Mutating a nanobody against a HigA family antidote protein

A glutamate on a target helix, next to a tyrosine, faces the starting nanobody's CDR2 loop, while CDR3 reaches an arginine and two phenylalanines. The target is a HigA family addiction module antidote protein from Aurantimonadaceae, possibly a single domain of it. All structures and binding effects here are inferred by computation, not observed.

Target sequence: MPSFARPIHPGEYLREEYLVPLGLSAGSLARRLSLPRTRIERIVKKEVGISSDTALRLGRYFGTRQQFWTNFQHAYELETGARTLAGELEAITPRSEEQGAA

Starting nanobody: EVQLVESGGGLVRAGGSLRLSCAASLRTLTSGGYSMGWFRQDPGKEREFVAAIFLLSGRASYPDSVKGRFTISKDNARNAVYLQMNNLKPEDTAVYYCAVTDDFSFTEETFLYWGQGTQVTVSS

Folding the sequences together gives this model.
Amino acid sequence: MPSFARPIHPGEYLREEYLVPLGLSAGSLARRLSLPRTRIERIVKKEVGISSDTALRLGRYFGTRQQFWTNFQHAYELETGARTLAGELEAITPRSEEQGAA
Amino acid sequence: EVQLVESGGGLVRAGGSLRLSCAASLRTLTSGGYSMGWFRQDPGKEREFVAAIFLLSGRASYPDSVKGRFTISKDNARNAVYLQMNNLKPEDTAVYYCAVTDDFSFTEETFLYWGQGTQVTVSS
Repeated sequence: MPSFARPIHPGEYLREEYLVPLGLSAGSLARRLSLPRTRIERIVKKEVGISSDTALRLGRYFGTRQQFWTNFQHAYELETGARTLAGELEAITPRSEEQGAA
Repeated sequence: EVQLVESGGGLVRAGGSLRLSCAASLRTLTSGGYSMGWFRQDPGKEREFVAAIFLLSGRASYPDSVKGRFTISKDNARNAVYLQMNNLKPEDTAVYYCAVTDDFSFTEETFLYWGQGTQVTVSS
């Protein structure tokens, strides 16, 4: 996987790659998206993920493709989930490796 | 649609340096969440990621194989990116492609637009 040495929360990516370079605050962005300030603040503080509603508004405002922010959120969840669940996933026998599978 | 024109390839001795350039035709790349980057390819192999820069923030990414030796930079006024390649090794010999993506993942499959490629040859 390119570009990141560790999982990057989509809110961190939004803050560092968009808000900081553009000089936008969380409150300023929230106003432009017609969202409560606290929703954007929690996202950039990495306290919550990006919902599909927020993702669509971000895509429209910044001109990214429609699925960009939802794909980012899902990639983050899978990457962190794979690390957190590694032992539990190892305990699951793939269907193809079960005796009597047909 | 984006047209990409690479230049700066050539023959250099091991330990030498080259600077690749890539000019883009699209003037709105900085507003659309695009990254520009470089891949390289040996005959018969898959393209290997070499470097990318997010045009809005200027954040650069490199694999370990070139980190510390290669530097990507941008010049928004010229709609161009550059790859400074220092301390070149024979294993850096490849065709180098400029490319553009609107994705956060830098694989061959996520890049949308590609240049024609420029040959870099590093002799021992």

Numbering is sequential along each chain, not by an antibody scheme. Mutations are always in the binder, and each round builds on the running best, initially the starting nanobody.

Round 1. Problem: Binder Ser57 in CDR2 hydrogen-bonds to and rests against target Glu17, while Ser105 in CDR3 grazes target Pro2. What does Ser57Tyr/Ser105Leu do? Solution: Predicted binding is greatly reduced, and no reliable complex emerges. Both side chains grow, but their effects cannot be separated.

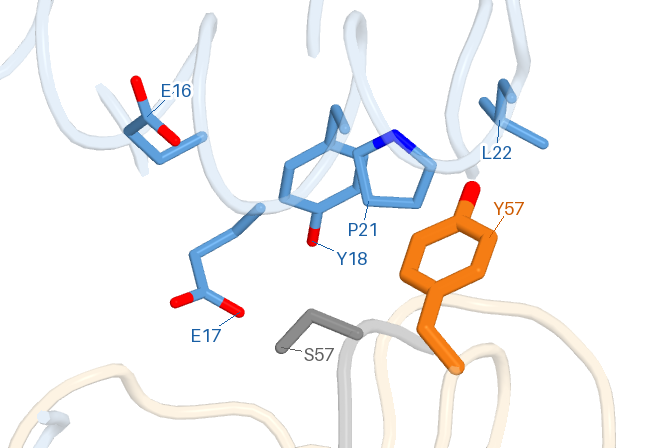
Ser57Tyr near target Glu17 and Tyr18, with the old side chain gray, the new one orange and target residues blue. Each close-up shows one of several predicted models, with close polar atoms joined by dashes; the text counts only contacts that most of the models share.

Round 2. Problem: Binder Gly32 in CDR1 skims target Phe62, Gly63 and Thr64, Asp103 forms a salt bridge with target Arg65, and Ser105 grazes Pro2. How does Gly32Glu/Asp103Glu/Ser105Gly fare? Solution: It falls far behind in the prediction, with no dependable placement. Keeping the charge at 103 is not enough for this combination.

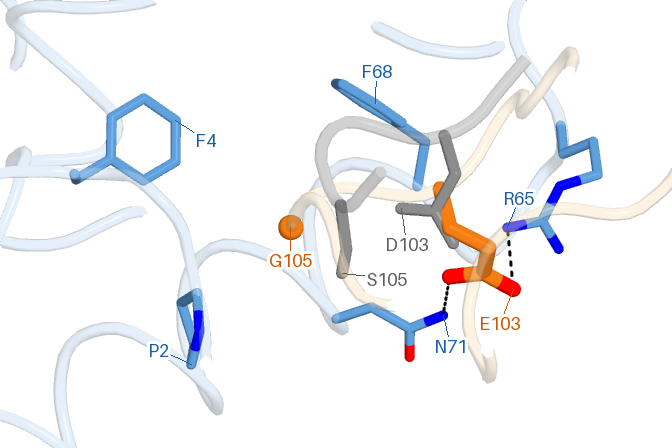
Asp103Glu and Ser105Gly with target Pro2, Arg65 and Phe68.

Round 3. Problem: Binder Gly32 only brushes target residues 62 to 64. What about Gly32Ser? Solution: Predicted binding is essentially unchanged. Serine makes no lasting contact, so probably little is gained or lost.

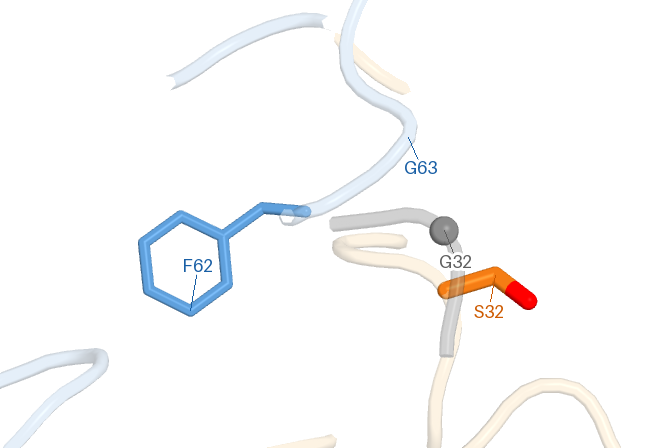
Gly32Ser beside target Phe62 and Gly63.

Round 4. Problem: Besides Gly32's light contact, binder Phe54 lies against target Glu17 and Tyr18, and Asp102 pairs with target Arg65. What follows from Gly32Gln/Phe54Met/Asp102Gln? Solution: The variant is predicted to bind more weakly. Gln32 still only skims the target, Met54 loses Tyr18, and Gln102 hydrogen-bonds to the target Gly63 backbone and touches Thr64. Both aspartate salt bridges to Arg65 disappear, a plausible cost.

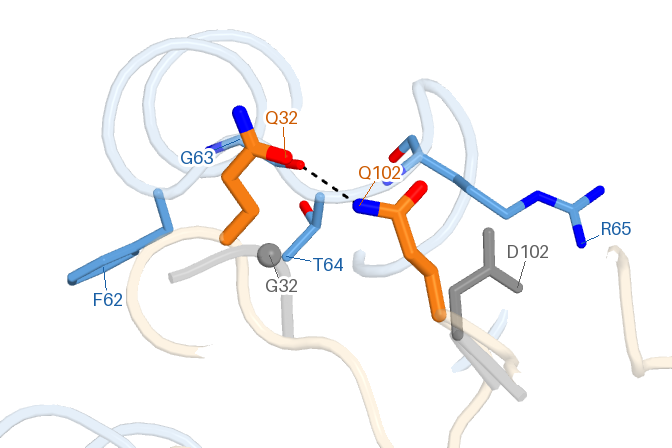
Asp102Gln and Gly32Gln near target Gly63, Thr64 and Arg65.

Round 5. Problem: Binder Leu56 contacts target Tyr18 and Leu22, and Phe106 contacts target Pro2 and Ser3. Where does Leu56Gly/Phe106Ile rank? Solution: It comes out ahead in the prediction and becomes the running best. The binder shifts: the backbones of Gly56 and Gly33 hydrogen-bond to target Glu17, Phe54 trades target Tyr18 for Ile8 and Tyr13, and Ile106 meets target Phe4. Removing leucine's bulk may permit this seating.

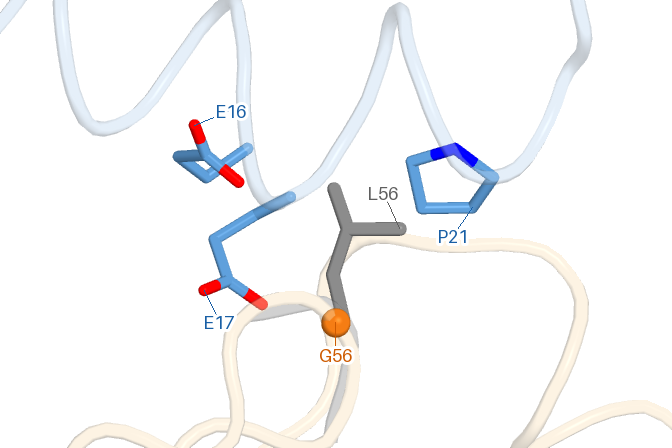
Leu56Gly near target Glu16, Glu17 and Pro21, with the old binder laid onto the new pose.

Round 6. Problem: Binder Gly56 bonds to target Glu17 through its backbone. What does Gly56Asn change? Solution: Predicted binding is reduced. Asn56 adds a hydrogen bond to the Glu17 backbone and touches target Pro21, and binder Arg59 pairs with target Glu16. However, Gly33 loses its backbone-to-backbone bond with Glu17, which may outweigh those gains here.

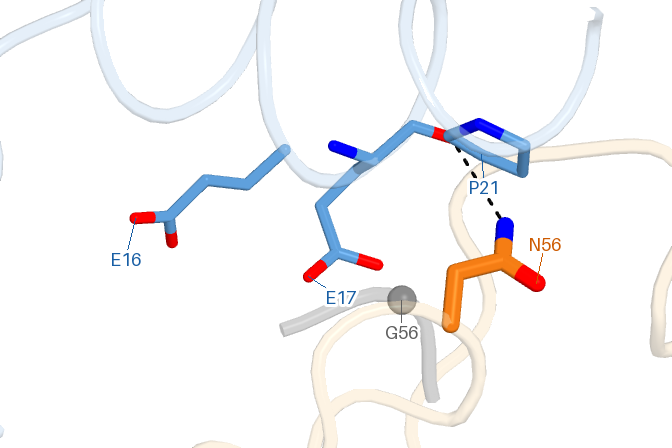
Gly56Asn with target Glu16, Glu17 and Pro21.

Round 7. Problem: Binder Gly56 holds target Glu17, while Ser105 has no stable partner. How does Gly56Arg/Ser105Asp do? Solution: It is predicted to bind far more weakly, without a trustworthy pose. Arginine could complement the target's glutamates but may not fit, and Asp105 could also contribute.

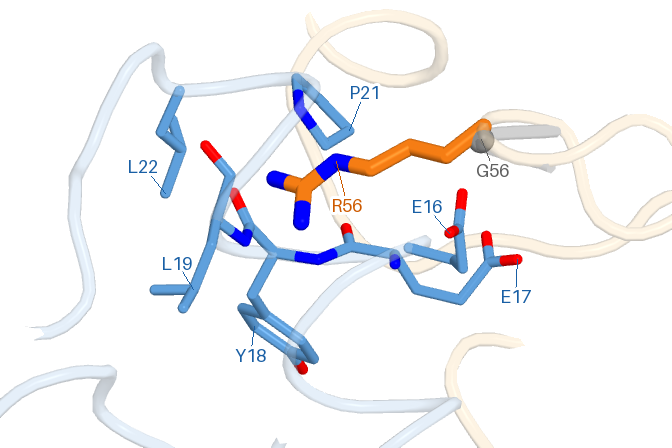
Gly56Arg near target Glu17, Tyr18 and Pro21, with the variant laid onto the earlier design's pose.

Round 8. Problem: Binder Gly33 bonds to the target Glu17 backbone, Asp103 pairs with Arg65, and Phe104 sits against target Tyr13, Phe68, Asn71, Phe72 and Ala75. What comes of Gly33Tyr/Asp103Met/Phe104Tyr? Solution: Predicted binding drops sharply, and the placement is uncertain. Crowding at 33, lost charge at 103 or a hydroxyl in a largely nonpolar patch could each be responsible.

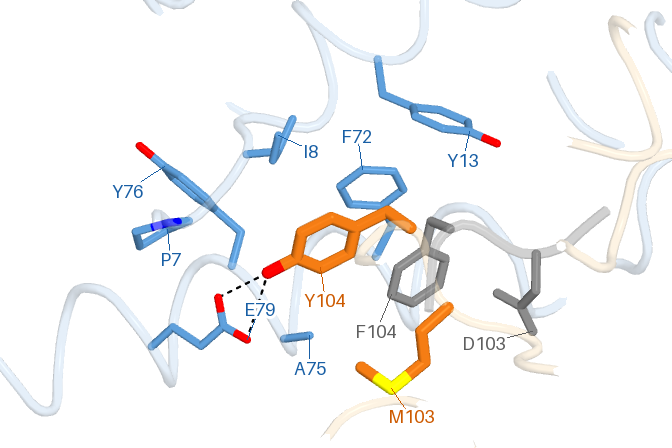
Phe104Tyr and Asp103Met with target Tyr13, Phe72 and Ala75.

Round 9. Problem: Binder Ile106 touches target Phe4. What is the effect of Ile106Phe? Solution: Predicted binding is improved, giving a new running best. Phe104 loses target Tyr13, but Phe106 spans target Pro2 and Phe4, probably helped by its broad ring. Only Leu56Gly now differs from the start, so that mutation is beneficial on its own in the prediction.

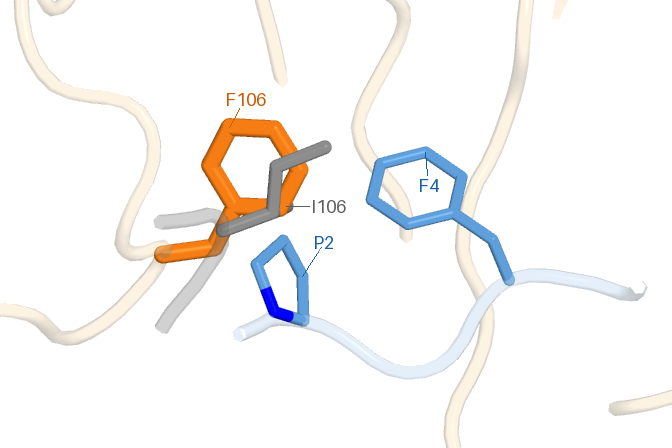
Ile106Phe beside target Pro2 and Phe4.

Round 10. Problem: Binder Ser61 hydrogen-bonds to the target Ser3 backbone and touches Phe4, Ser105 grazes Pro2, and Phe106 covers Pro2 and Phe4. What does Ser61Val/Ser105Leu/Phe106Ala do? Solution: It lands far behind in the prediction. The binder moves, leaving Val61 on target Ala5, Leu105 without a steady partner and Ala106 just reaching Ser3. Binder Phe54 and Arg59 also leave Phe4, suggesting a loosened hold on the target's N-terminal loop.

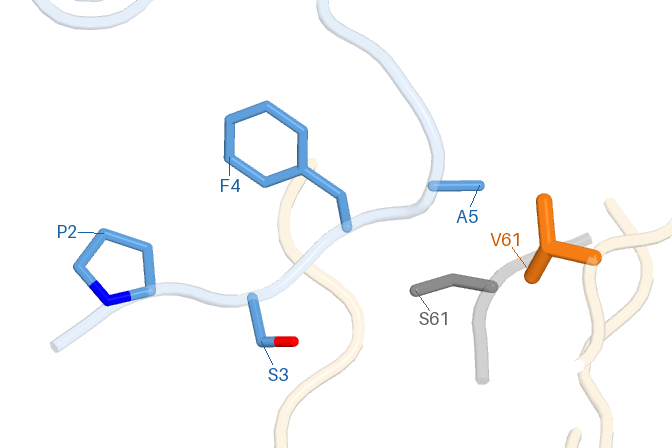
Ser61Val near target Ser3, Phe4 and Ala5.

Round 11. Problem: Binder Ser57 touches target Glu16 and hydrogen-bonds to Glu17. How does Ser57Tyr fare alone? Solution: Predicted binding stays about level, and the serine remains. Tyr57 reaches target Ile8 and hydrogen-bonds to Glu12, but binder Arg59 gives up its Glu12 salt bridge and bonds to the target Arg6 backbone. These exchanges may cancel.

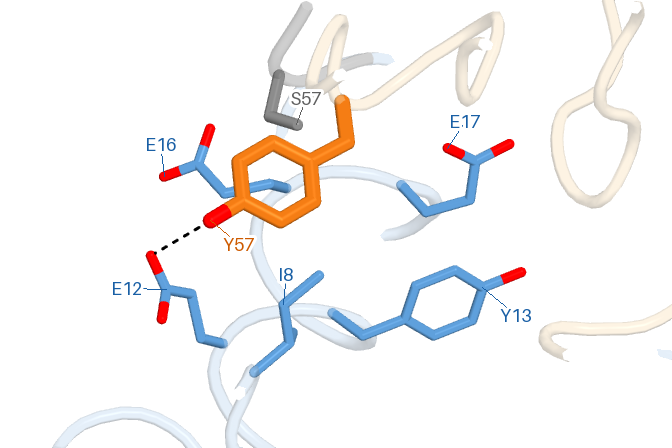
Ser57Tyr with target Ile8, Glu12, Glu16 and Glu17.

Round 12. Problem: Binder Gly56 bonds to target Glu17, and Phe104 rests on target Phe68, Asn71, Phe72 and Ala75. What about Gly56Glu/Phe104Trp? Solution: Predicted binding is much reduced, with no credible complex. Glu56 might be repelled by the acidic helix, or tryptophan might be too large.

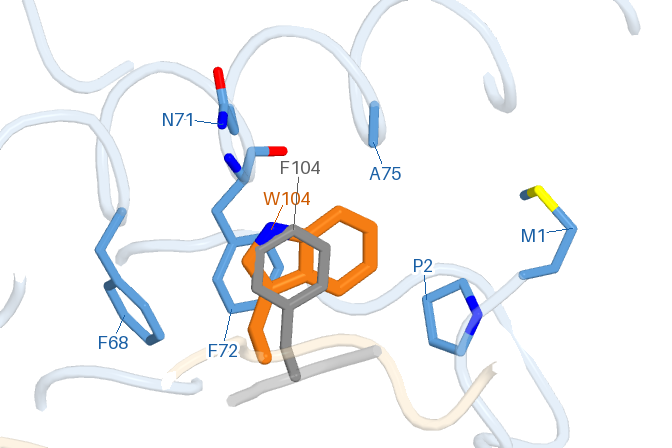
Phe104Trp near target Phe68, Asn71, Phe72 and Ala75.

Round 13. Problem: Binder Gly33 bonds to the target Glu17 backbone, Asp102 skims target Arg65 and Phe68, and Phe104 occupies the Phe68/Phe72 patch. How does Gly33Val/Asp102Phe/Phe104Leu compare? Solution: It trails far behind in the prediction and finds no convincing pose. Branching at 33, lost charge at 102 and the missing ring at 104 are all possible causes.

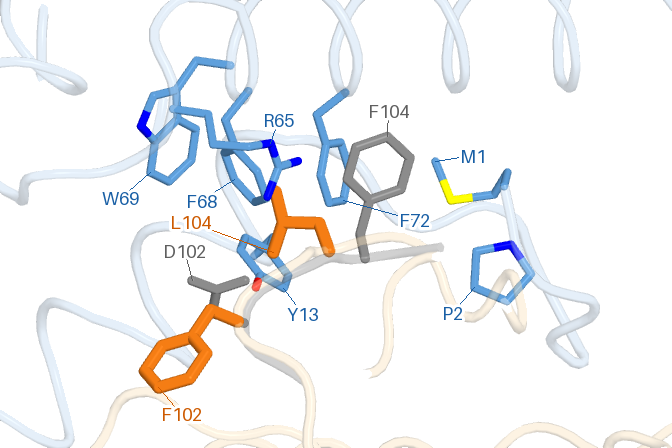
Phe104Leu and Asp102Phe near target Arg65, Phe68 and Phe72, with the variant laid onto the earlier design's pose.

Round 14. Problem: With binder Gly56 on target Glu17 and Phe104 on the Phe68/Phe72 patch, what does Gly56Phe/Phe104Tyr do? Solution: The variant is predicted to bind much more weakly. Phe56 contacts target Tyr18 and Leu22, as the original leucine did, and loses the Glu17 bond. Tyr104 loses target Asn71, and binder Arg59 leaves Phe4. Either mutation could be the cause.

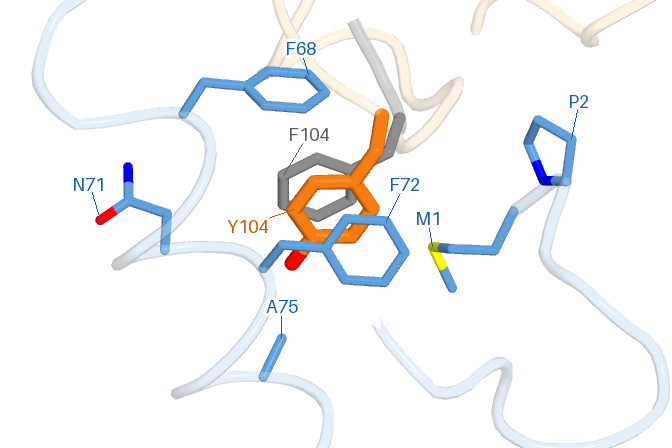
Phe104Tyr with target Phe68, Asn71, Phe72 and Ala75.

Round 15. Problem: Binder Gly32 now lightly touches target Glu17, Tyr18 and Leu22. What does Gly32Val change? Solution: Predicted binding hardly moves, so glycine stays. Val32 nestles against target Tyr18, Pro21 and Leu22, perhaps offset by Gly33 losing its backbone bond to Glu17.

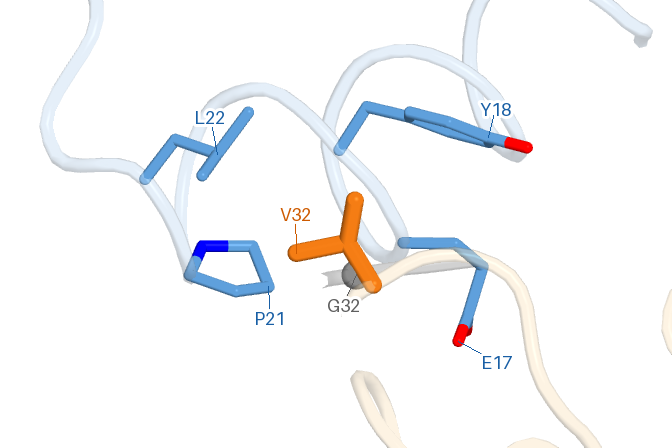
Gly32Val beside target Tyr18, Pro21 and Leu22.

Round 16. Problem: Binder Gly32 skims target Tyr18 and Leu22, while Gly56 and Ser57 bond to Glu17. What results from Gly32Pro/Gly56Asn/Ser57Tyr? Solution: It is predicted to bind more tightly and becomes the running best. Pro32 rests on Tyr18 and Leu22, and Asn56 adds a Glu17 hydrogen bond and touches target Pro21. Tyr57 lies along target Ile8, Tyr13, Glu16 and Glu17 and bonds to Glu12. Gly33 keeps a bond to Glu17, though no longer backbone to backbone. Neither Asn56 nor Tyr57 helped singly, so the mutations may cooperate, but proline's share is untested.

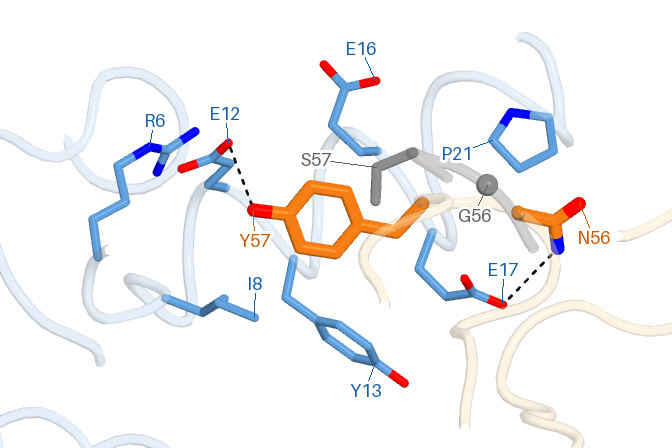
Ser57Tyr and Gly56Asn with target Glu12, Tyr13, Glu17 and Pro21.

Round 17. Problem: Binder Phe106 now contacts only target Pro2. How does Phe106Trp fare? Solution: Predicted binding is about the same, and phenylalanine is kept. Trp106 also reaches target Phe4, but the smaller ring apparently suffices.

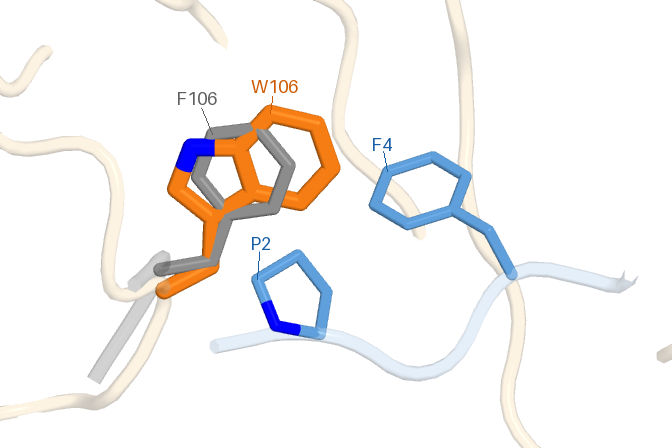
Phe106Trp near target Pro2 and Phe4.

Round 18. Problem: Binder Pro32 contacts target Tyr18 and Leu22, Ala60 grazes Phe4, and Phe104 touches target Met1 and the Phe68/Phe72 patch. What about Pro32Thr/Ala60Arg/Phe104Ala? Solution: It comes out behind in the prediction. Thr32 adds target Pro21, Arg60 finds no steady partner, and Ala104 retains only Phe68 and Phe72. Lost ring packing is a likely contributor, though not isolated.

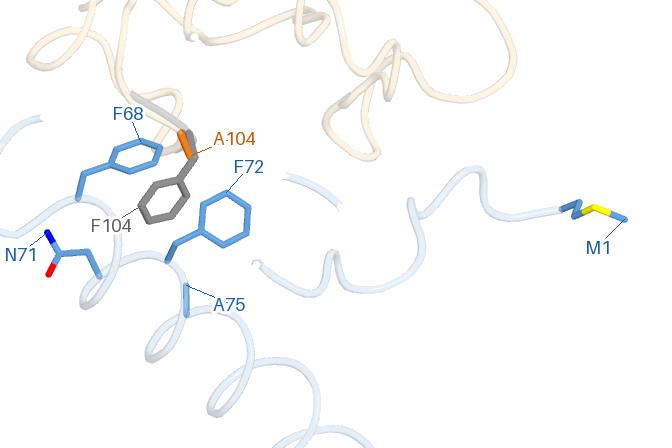
Phe104Ala with target Met1, Phe68, Phe72 and Ala75.

Round 19. Problem: Binder Ser105 just reaches target Pro2. What does Ser105Trp do? Solution: Predicted binding is effectively unchanged, so serine stays. Trp105 lies against target Met1 and Pro2, but a probably flexible chain end may offer little anchorage.

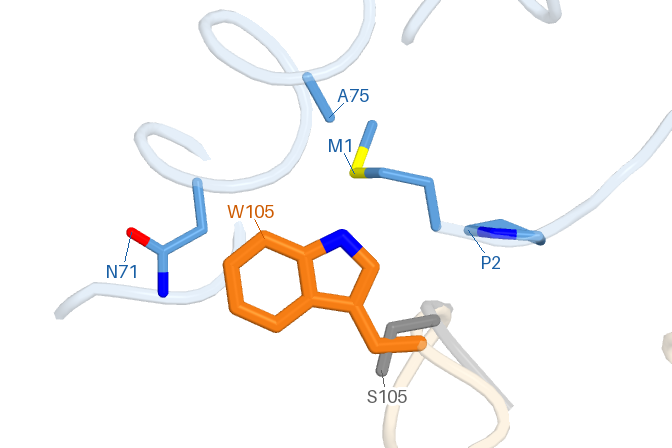
Ser105Trp beside target Met1 and Pro2.

The overall best is the round 16 design, which differs from the start by Gly32Pro/Leu56Asn/Ser57Tyr. It is predicted to bind far more tightly than the start, with a confidently modelled interface.

Final nanobody: EVQLVESGGGLVRAGGSLRLSCAASLRTLTSPGYSMGWFRQDPGKEREFVAAIFLNYGRASYPDSVKGRFTISKDNARNAVYLQMNNLKPEDTAVYYCAVTDDFSFTEETFLYWGQGTQVTVSS

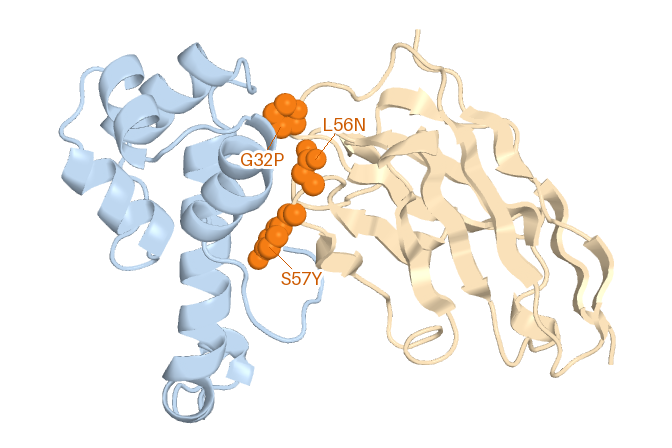
The whole final complex, with the target pale blue, the binder pale orange and side chains that differ from the start as orange spheres.

Around target Glu17, the predictions favor hydrogen bonds from binder positions 33, 56 and 57. That means glycine at 33 and either glycine at 56 or asparagine accompanied by Pro32 and Tyr57. Binder Phe54 covers target Phe4, Ile8 and Tyr13, while Arg59 and Ser61 bond to the backbone of the target's N-terminal loop.

In CDR3, the predictions favor aspartates at 102 and 103 facing target Arg65, phenylalanine at 104 on the Phe68/Phe72 patch, and an aromatic ring at 106 against target Pro2. They disfavor bulky or charged residues at 56 and replacements of Gly33, the aspartates or Phe104, although most of that evidence comes from combined mutations. Extra bulk at 105, or beyond phenylalanine at 106, adds contacts without a predicted gain.